User: The target is a cyanobacterial antitoxin VbhA domain-containing protein: MNRIRDVVQKALATGYLTVEAENQLRQLLTTRYDLEDFNAFMALQEAAMTGKVKQESRERCGIK

The starting nanobody, numbered sequentially along its chain, is: QVQLQESGGGLVQPGGSLRLSCAASGTMFNNLYMGWYRQAPGKERELVASIIFLILPEYAESVEGRFTISRDNVKNTLYLQMNSLKPEDTAMYYCRDDSSNSWGQGTQVTVSS

Computed backbone of the complex, before any changes:
Amino acid sequence: MNRIRDVVQKALATGYLTVEAENQLRQLLTTRYDLEDFNAFMALQEAAMTGKVKQESRERCGIK
Amino acid sequence: QVQLQESGGGLVQPGGSLRLSCAASGTMFNNLYMGWYRQAPGKERELVASIIFLILPEYAESVEGRFTISRDNVKNTLYLQMNSLKPEDTAMYYCRDDSSNSWGQGTQVTVSS
Repeated sequence: MNRIRDVVQKALATGYLTVEAENQLRQLLTTRYDLEDFNAFMALQEAAMTGKVKQESRERCGIK
Repeated sequence: QVQLQESGGGLVQPGGSLRLSCAASGTMFNNLYMGWYRQAPGKERELVASIIFLILPEYAESVEGRFTISRDNVKNTLYLQMNSLKPEDTAMYYCRDDSSNSWGQGTQVTVSS
């Protein structure tokens, strides 16, 4: 099973956060996570908010 | 561990708007994944909207385009802006912190002419 840091690292490297990856993050966040995983998620959030990572879910919602 | 307090419910006419608030007592570290659920009389509790911190919102199909989930990380408060309310939106609305599996007490929303 991927860790939060693993999901984040892939999204940062590709510049793209898939719906599958979002669902993985939701699942992983239902359990305890350590400081490293927390910091990884914060990096993903900053990248998404600054446009360095595109979110598949936002692209689909924009079509509606 | 995390205490949640909802507010902002009430009686509104169809087409009206309400903004629900959920004050969380936990730290940001413990409150990354939060959401709003609702339960109408005789029905099961259902997801309305969720968000991971400030990004990745998710909405039930029945509310998409009308409701907006957001969060103020300074106030540690989760919001649900509800526009274009319909009678079928009538329910008890609950805040949940999925990271700690914590629930609030609920706030009643009633949409009636």

Model: All structures and effects here come from computational prediction, with no binding measurements behind them.

User: Changing the binder's Ile52 to Pro would impair predicted recognition of the target. True?

Model: True, predicted recognition is impaired. Proline restricts the backbone in CDR2, but neither this design nor the start is placed reliably on the target, so contacts cannot explain the drop. The start remains the reference, our best design so far.

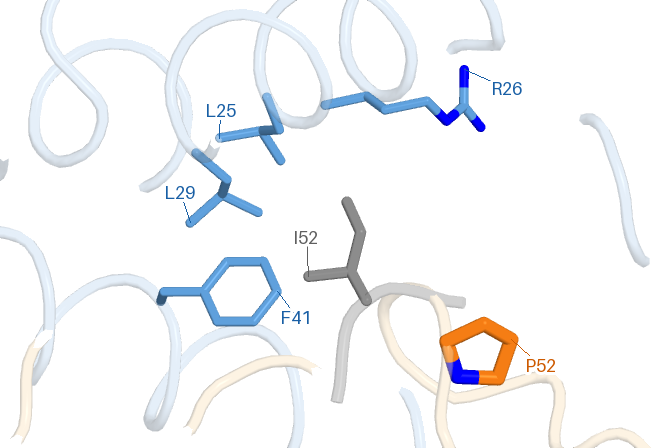
Ile52 to Pro near target Leu25, Arg26, Leu29 and Phe41, with the old side chain gray, the new one orange and target residues blue. Dashes in these pictures mark polar contacts in a single prediction; the text counts only contacts that most of the models share.

User: If we change Ile55 to Arg, does the binder hold on any differently?

Model: Yes, it is predicted to lose hold. A hydrophobic CDR2 side chain becomes long and positive, and the binding position stays uncertain. Ile55 is kept.

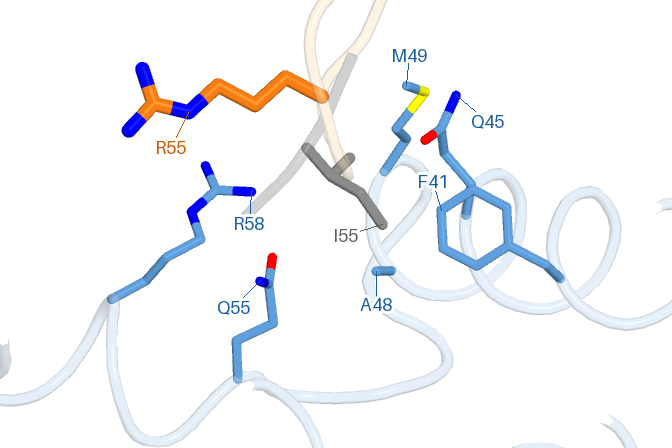
Ile55 to Arg, with target Phe41, Gln45, Met49 and Arg58.

User: Are Asn31 to Thr, Ile52 to Val and Leu56 to Ile together likely to harm binding?

Model: Yes, likely harmful. These are modest changes in CDR1 and CDR2, each introducing a side chain that branches next to the backbone. No dependable interface emerges, and none can be blamed individually.

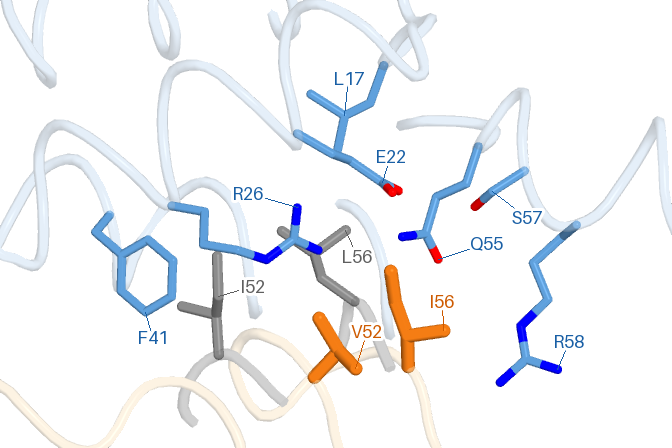
Leu56 to Ile and Ile52 to Val, with target Glu22, Arg26 and Phe41.

User: The binder's Tyr33 to Pro would impair predicted recognition. True?

Model: True, the prediction worsens. CDR1 gives up an aromatic ring and a backbone hydrogen-bond donor, though with the complex unresolved, neither loss can be tied to a target contact.

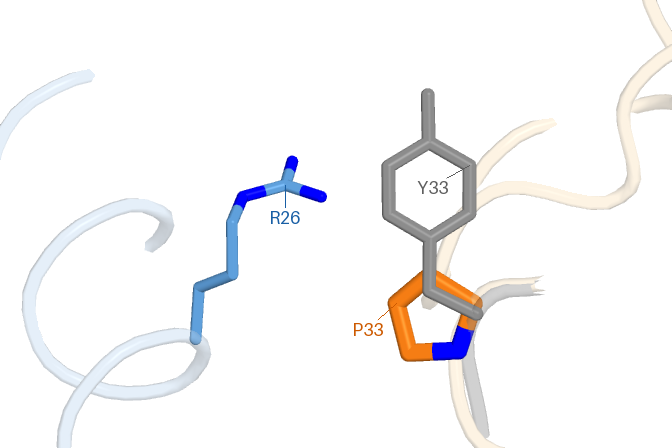
Binder Tyr33 to Pro near target Arg26, with the old binder overlaid on the new pose.

User: If we swap Phe53 to His, does the hold change?

Model: Yes, the modelled hold weakens. This CDR2 position keeps a ring and becomes more polar, but there are still no trustworthy contacts to interpret.

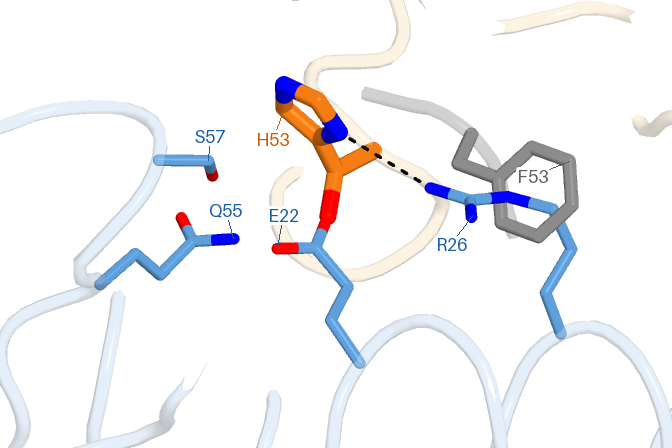
Phe53 to His near target Glu22, Arg26 and Gln55, with the old binder overlaid on the new pose.

User: Is Phe53 to Asp likely to harm binding?

Model: Yes, likely harmful. A short, negative side chain also fares worse than phenylalanine here, and the uncertain placement leaves the reason open.

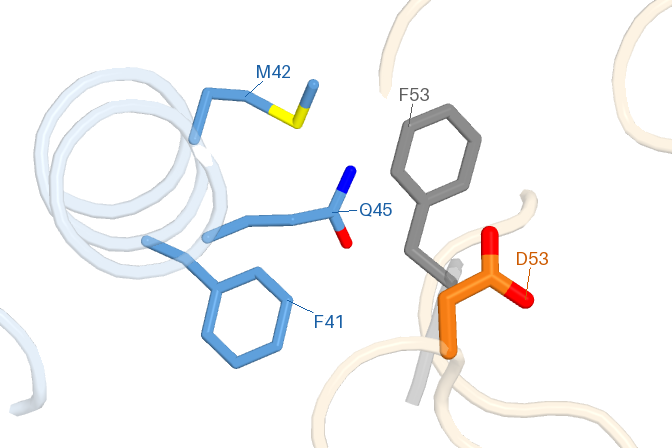
Phe53 to Asp, with target Phe41, Met42 and Gln45.

User: Combining Leu54 to Phe, Glu58 to Tyr and Ser99 to Asp would impair predicted recognition. True?

Model: True, it is expected to suffer. CDR2 gains aromatic bulk and loses a negative charge, while CDR3 gains one. The binder remains unsettled, and these effects cannot be separated.

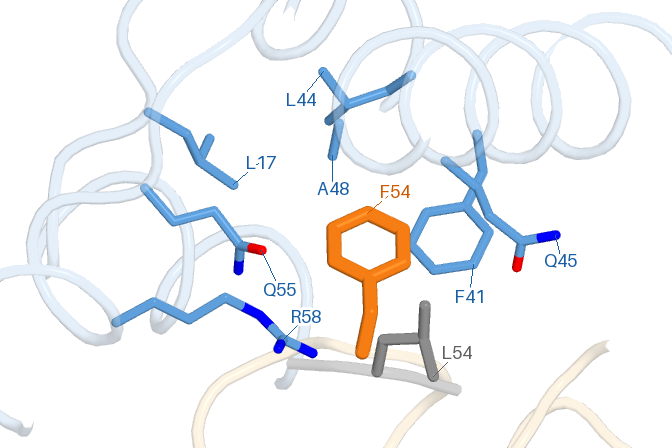
Leu54 to Phe near target Leu17, Phe41, Leu44 and Gln45, with the old binder overlaid on the new pose.

User: With Ile52 to Gly, does the binder hold on any differently?

Model: Yes, its predicted hold is poorer. Flexible glycine and rigid proline both remove isoleucine's branched hydrophobic side chain, which may be the common cost, although no reliable contacts confirm it. The start is still the reference.

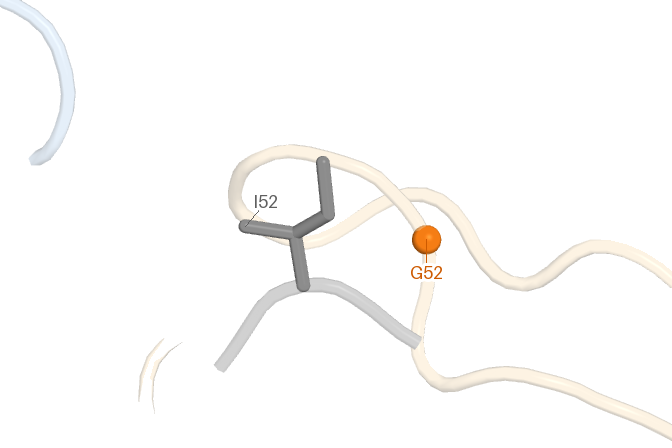
Ile52 to Gly, with the old binder overlaid on the new pose and no target residue close enough to draw.

User: Are Phe29 to Leu, Phe53 to Asn and Asp98 to Thr together likely to harm binding?

Model: No, likely very beneficial, and a well-defined interface now appears. In CDR1, the binder's Leu29 rests against target Leu35 and Phe38, a natural hydrophobic match. In CDR2, Asn53 lies against target Gln45 and hydrogen-bonds to it, as amide side chains readily do. In CDR3, Thr98 touches target Thr30. No change can take the credit alone, and all three enter the new reference.

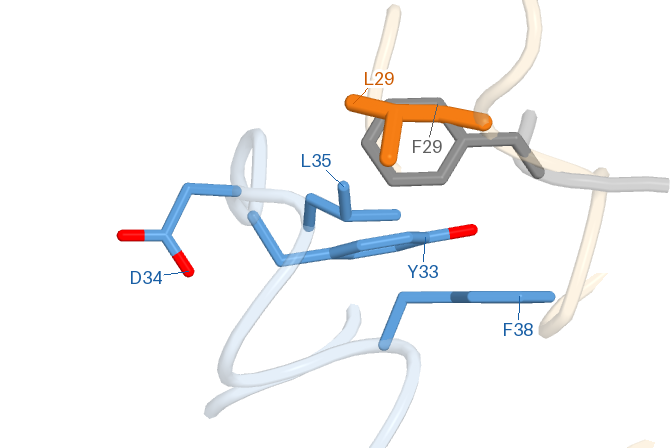
Binder Phe29 to Leu, with target Tyr33, Asp34, Leu35 and Phe38.

User: The binder's Leu29 to Arg would impair predicted recognition. True?

Model: Not true; predicted recognition improves. Leucine touched target Leu35 and Phe38. Arginine keeps the Phe38 contact and adds a hydrogen bond from its backbone to target Tyr33. Elsewhere, binder Ser99 gains a hydrogen bond to the backbone of target Leu29. Arginine's long hydrocarbon stem can stand in for leucine, and the gain may come from better seating of the loops, since no salt bridge appears. This becomes the reference.

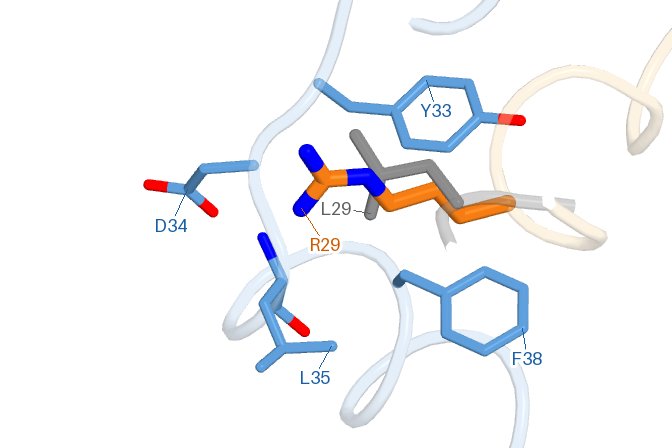
Binder Leu29 to Arg, with target Tyr33, Asp34, Leu35 and Phe38.

User: If we now change Ser99 to Asp on its own, does the hold differ?

Model: Yes, the binder is predicted to lose much of its hold. In CDR3, Ser99 hydrogen-bonds to the backbone of target Leu29, pairs backbone to backbone with target Arg32 and touches target Tyr33. With aspartate, the complex is no longer reliably defined. A serine hydroxyl can donate a hydrogen bond to a backbone carbonyl, whereas a carboxylate cannot, which plausibly contributes. Ser99 stays.

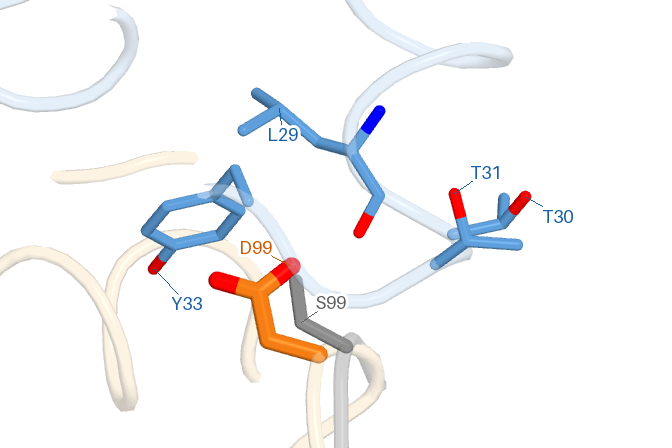
Ser99 to Asp near target Leu29, Thr30, Thr31 and Tyr33, with the variant overlaid on the earlier design's pose.

User: Is the binder's Tyr33 to Asp likely to harm binding?

Model: Yes, likely very harmful. The tyrosine lies across Arg26, Leu29 and Thr30 on a target helix, and with aspartate the binder has no convincing placement. Even with a positive arginine nearby, a small acid seems unable to replace the ring's broad surface. Proline also lacked that surface and fared worse.

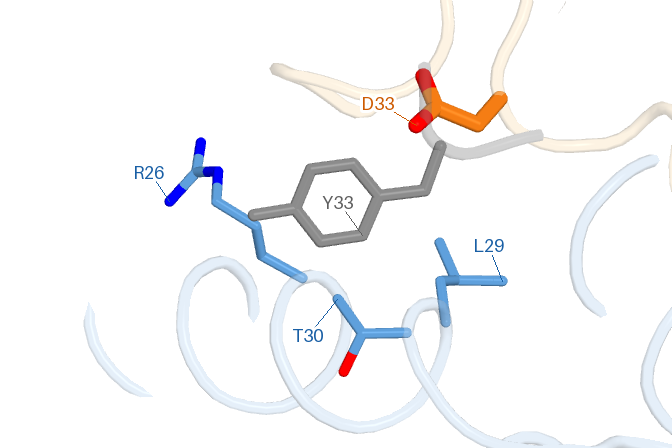
Binder Tyr33 to Asp, with target Arg26, Leu29 and Thr30.

User: Asn53 to Leu would impair predicted recognition. True?

Model: True, it is predicted to decline. In the reference, Asn53 rests against target Gln45. Leucine keeps that contact and reaches target Phe41, while binder Met28 meets target Met42. Neighboring Leu54 gains contact and a backbone hydrogen bond with Gln45, but leaves target Leu17, Phe41 and Leu44. With gains and losses mixed, the contacts give no clear explanation. Asn53 is retained.

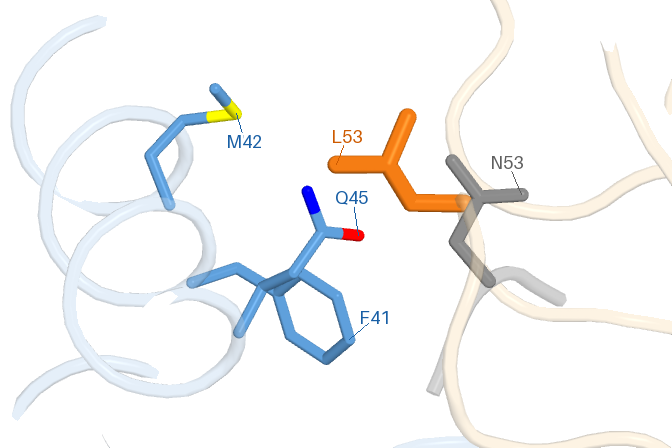
Asn53 to Leu, with target Phe41, Met42 and Gln45.

User: If we swap Ser99 to Ile, does the binder hold on differently?

Model: Yes, the predicted hold is far weaker. Isoleucine touches target Thr30 and Tyr33 but loses serine's hydrogen bonds to target Leu29 and Arg32. Binder Leu32 also loses its backbone hydrogen bond to target Tyr33, and Leu54 shifts from target Leu17 and Gln55 toward Gln45. Both aspartate and isoleucine lack the hydroxyl, suggesting that this site needs a small hydrogen-bond donor.

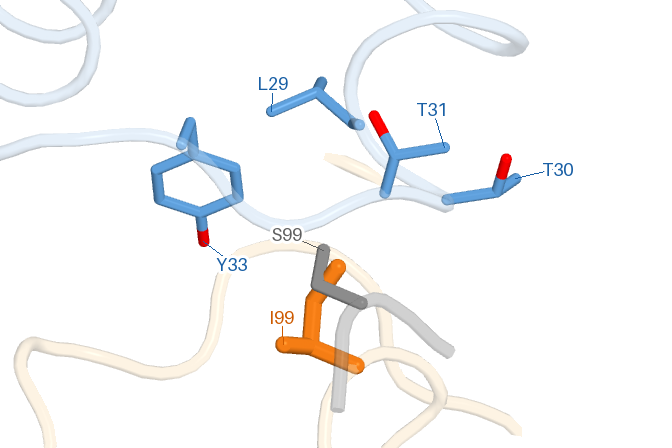
Ser99 to Ile, with target Leu29, Thr30, Thr31 and Tyr33.

User: Is Leu56 to Glu likely to harm binding?

Model: No, likely neutral. This CDR2 leucine lies against target Arg58 and Ile63, and glutamate trades those contacts for a salt bridge with Arg58. The charge pairing may simply offset the lost hydrophobic contact. The reference is unchanged.

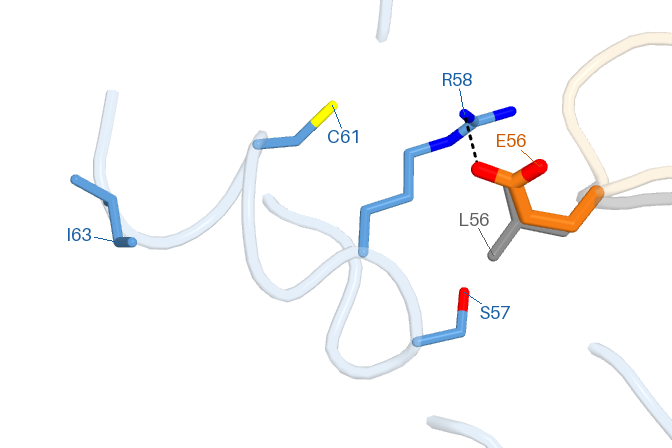
Leu56 to Glu, with target Ser57, Arg58, Cys61 and Ile63.

User: Leu56 to Ile, this time alone, would impair predicted recognition. True?

Model: Not true; predicted recognition improves greatly. The side chain leaves target Arg58 and Ile63 and settles against Glu22. Binder Ile52 gains contact with target Leu25, Asn53 with Phe41 and Met28 with Met42, while Leu54 leaves target Leu17, Phe41 and Leu44.

Isoleucine branches closer to the backbone than leucine, which may reseat CDR2 against the target helices. The same change was part of an unfavorable trio in the starting design, so its benefit may depend on the surrounding residues. This design becomes the reference.

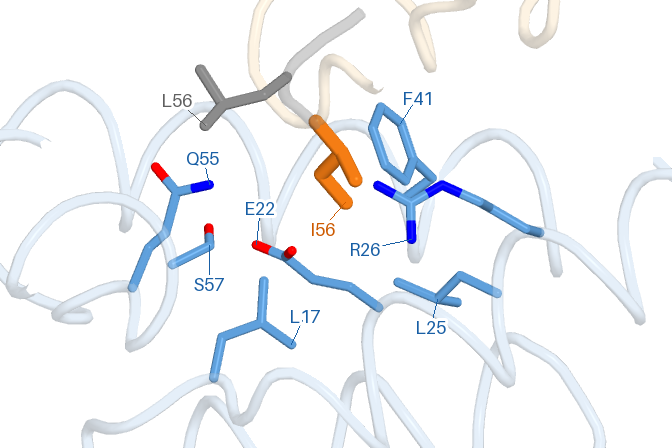
Leu56 to Ile, with target Glu22, Leu25, Arg26 and Phe41.

User: With Leu54 to Thr, does the hold change?

Model: Not really; it is predicted to be about the same. Leu54 touches target Gln45 and Met49, and its backbone hydrogen-bonds to Gln45. Threonine keeps the backbone bond and trades the packing for a side-chain hydrogen bond to Gln45. Binder Ile56 gains target Phe41, while Ile55 loses Met49. These exchanges appear to balance, and Leu54 stays.

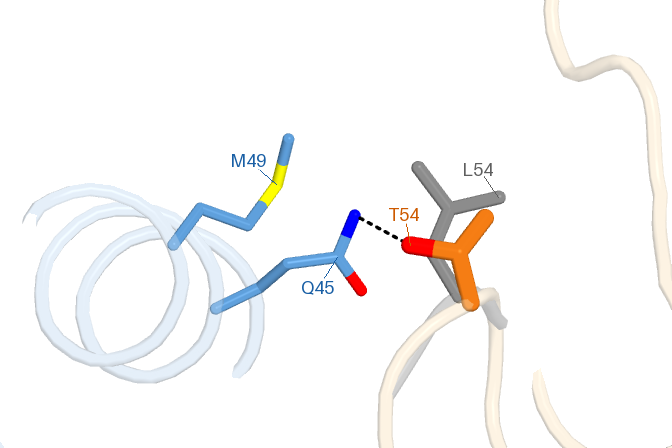
Leu54 to Thr, with target Gln45 and Met49.

User: Which design is best overall?

Model: The one carrying Phe29 to Arg, Phe53 to Asn, Leu56 to Ile and Asp98 to Thr. It is predicted to bind far better than the start, through a confidently modelled interface.

Its sequence is: QVQLQESGGGLVQPGGSLRLSCAASGTMRNNLYMGWYRQAPGKERELVASIINLIIPEYAESVEGRFTISRDNVKNTLYLQMNSLKPEDTAMYYCRDTSSNSWGQGTQVTVSS

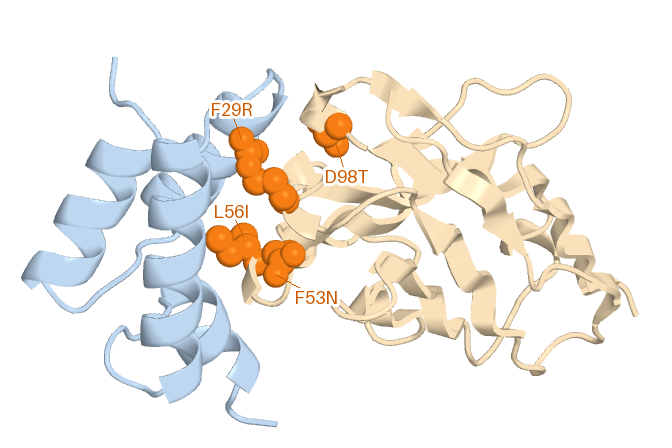
The whole complex, with the target pale blue, the binder pale orange and side chains that differ from the start as orange spheres.

User: What does this target want from a binder?

Model: The predictions favor hydrogen bonds around the target's Tyr33 loop, combined with hydrophobic cover of the neighboring helices. The backbone of binder residues 29 to 32 bonds to that tyrosine, while the binder's Arg29 lies against target Leu35 and Phe38, and Leu32 against Phe38 and Phe41. Binder position 33 favors a broad aromatic side chain over target Arg26 and Leu29. Position 99 favors a small hydroxyl that can reach the target backbone, with Thr98 beside it touching target Thr30.

In CDR2, the best model has hydrophobic Ile52 against target Leu25, Leu29 and Phe41, and Ile55 against Phe41 and Met49. Asparagine is preferred at 53, where it bonds to target Gln45, and isoleucine at 56, beside target Glu22. Binder Glu58 forms a salt bridge with target Arg26, though it was never changed alone. Position 54 accepts leucine or threonine, both keeping a backbone bond to Gln45.

The predictions argue most strongly against aspartate at binder position 33 or 99 and isoleucine at 99, and also against leucine at 53. Proline at 33 or 52, glycine at 52, arginine at 55 and histidine or aspartate at 53 look unfavorable too, but only in designs whose placement on the target is uncertain.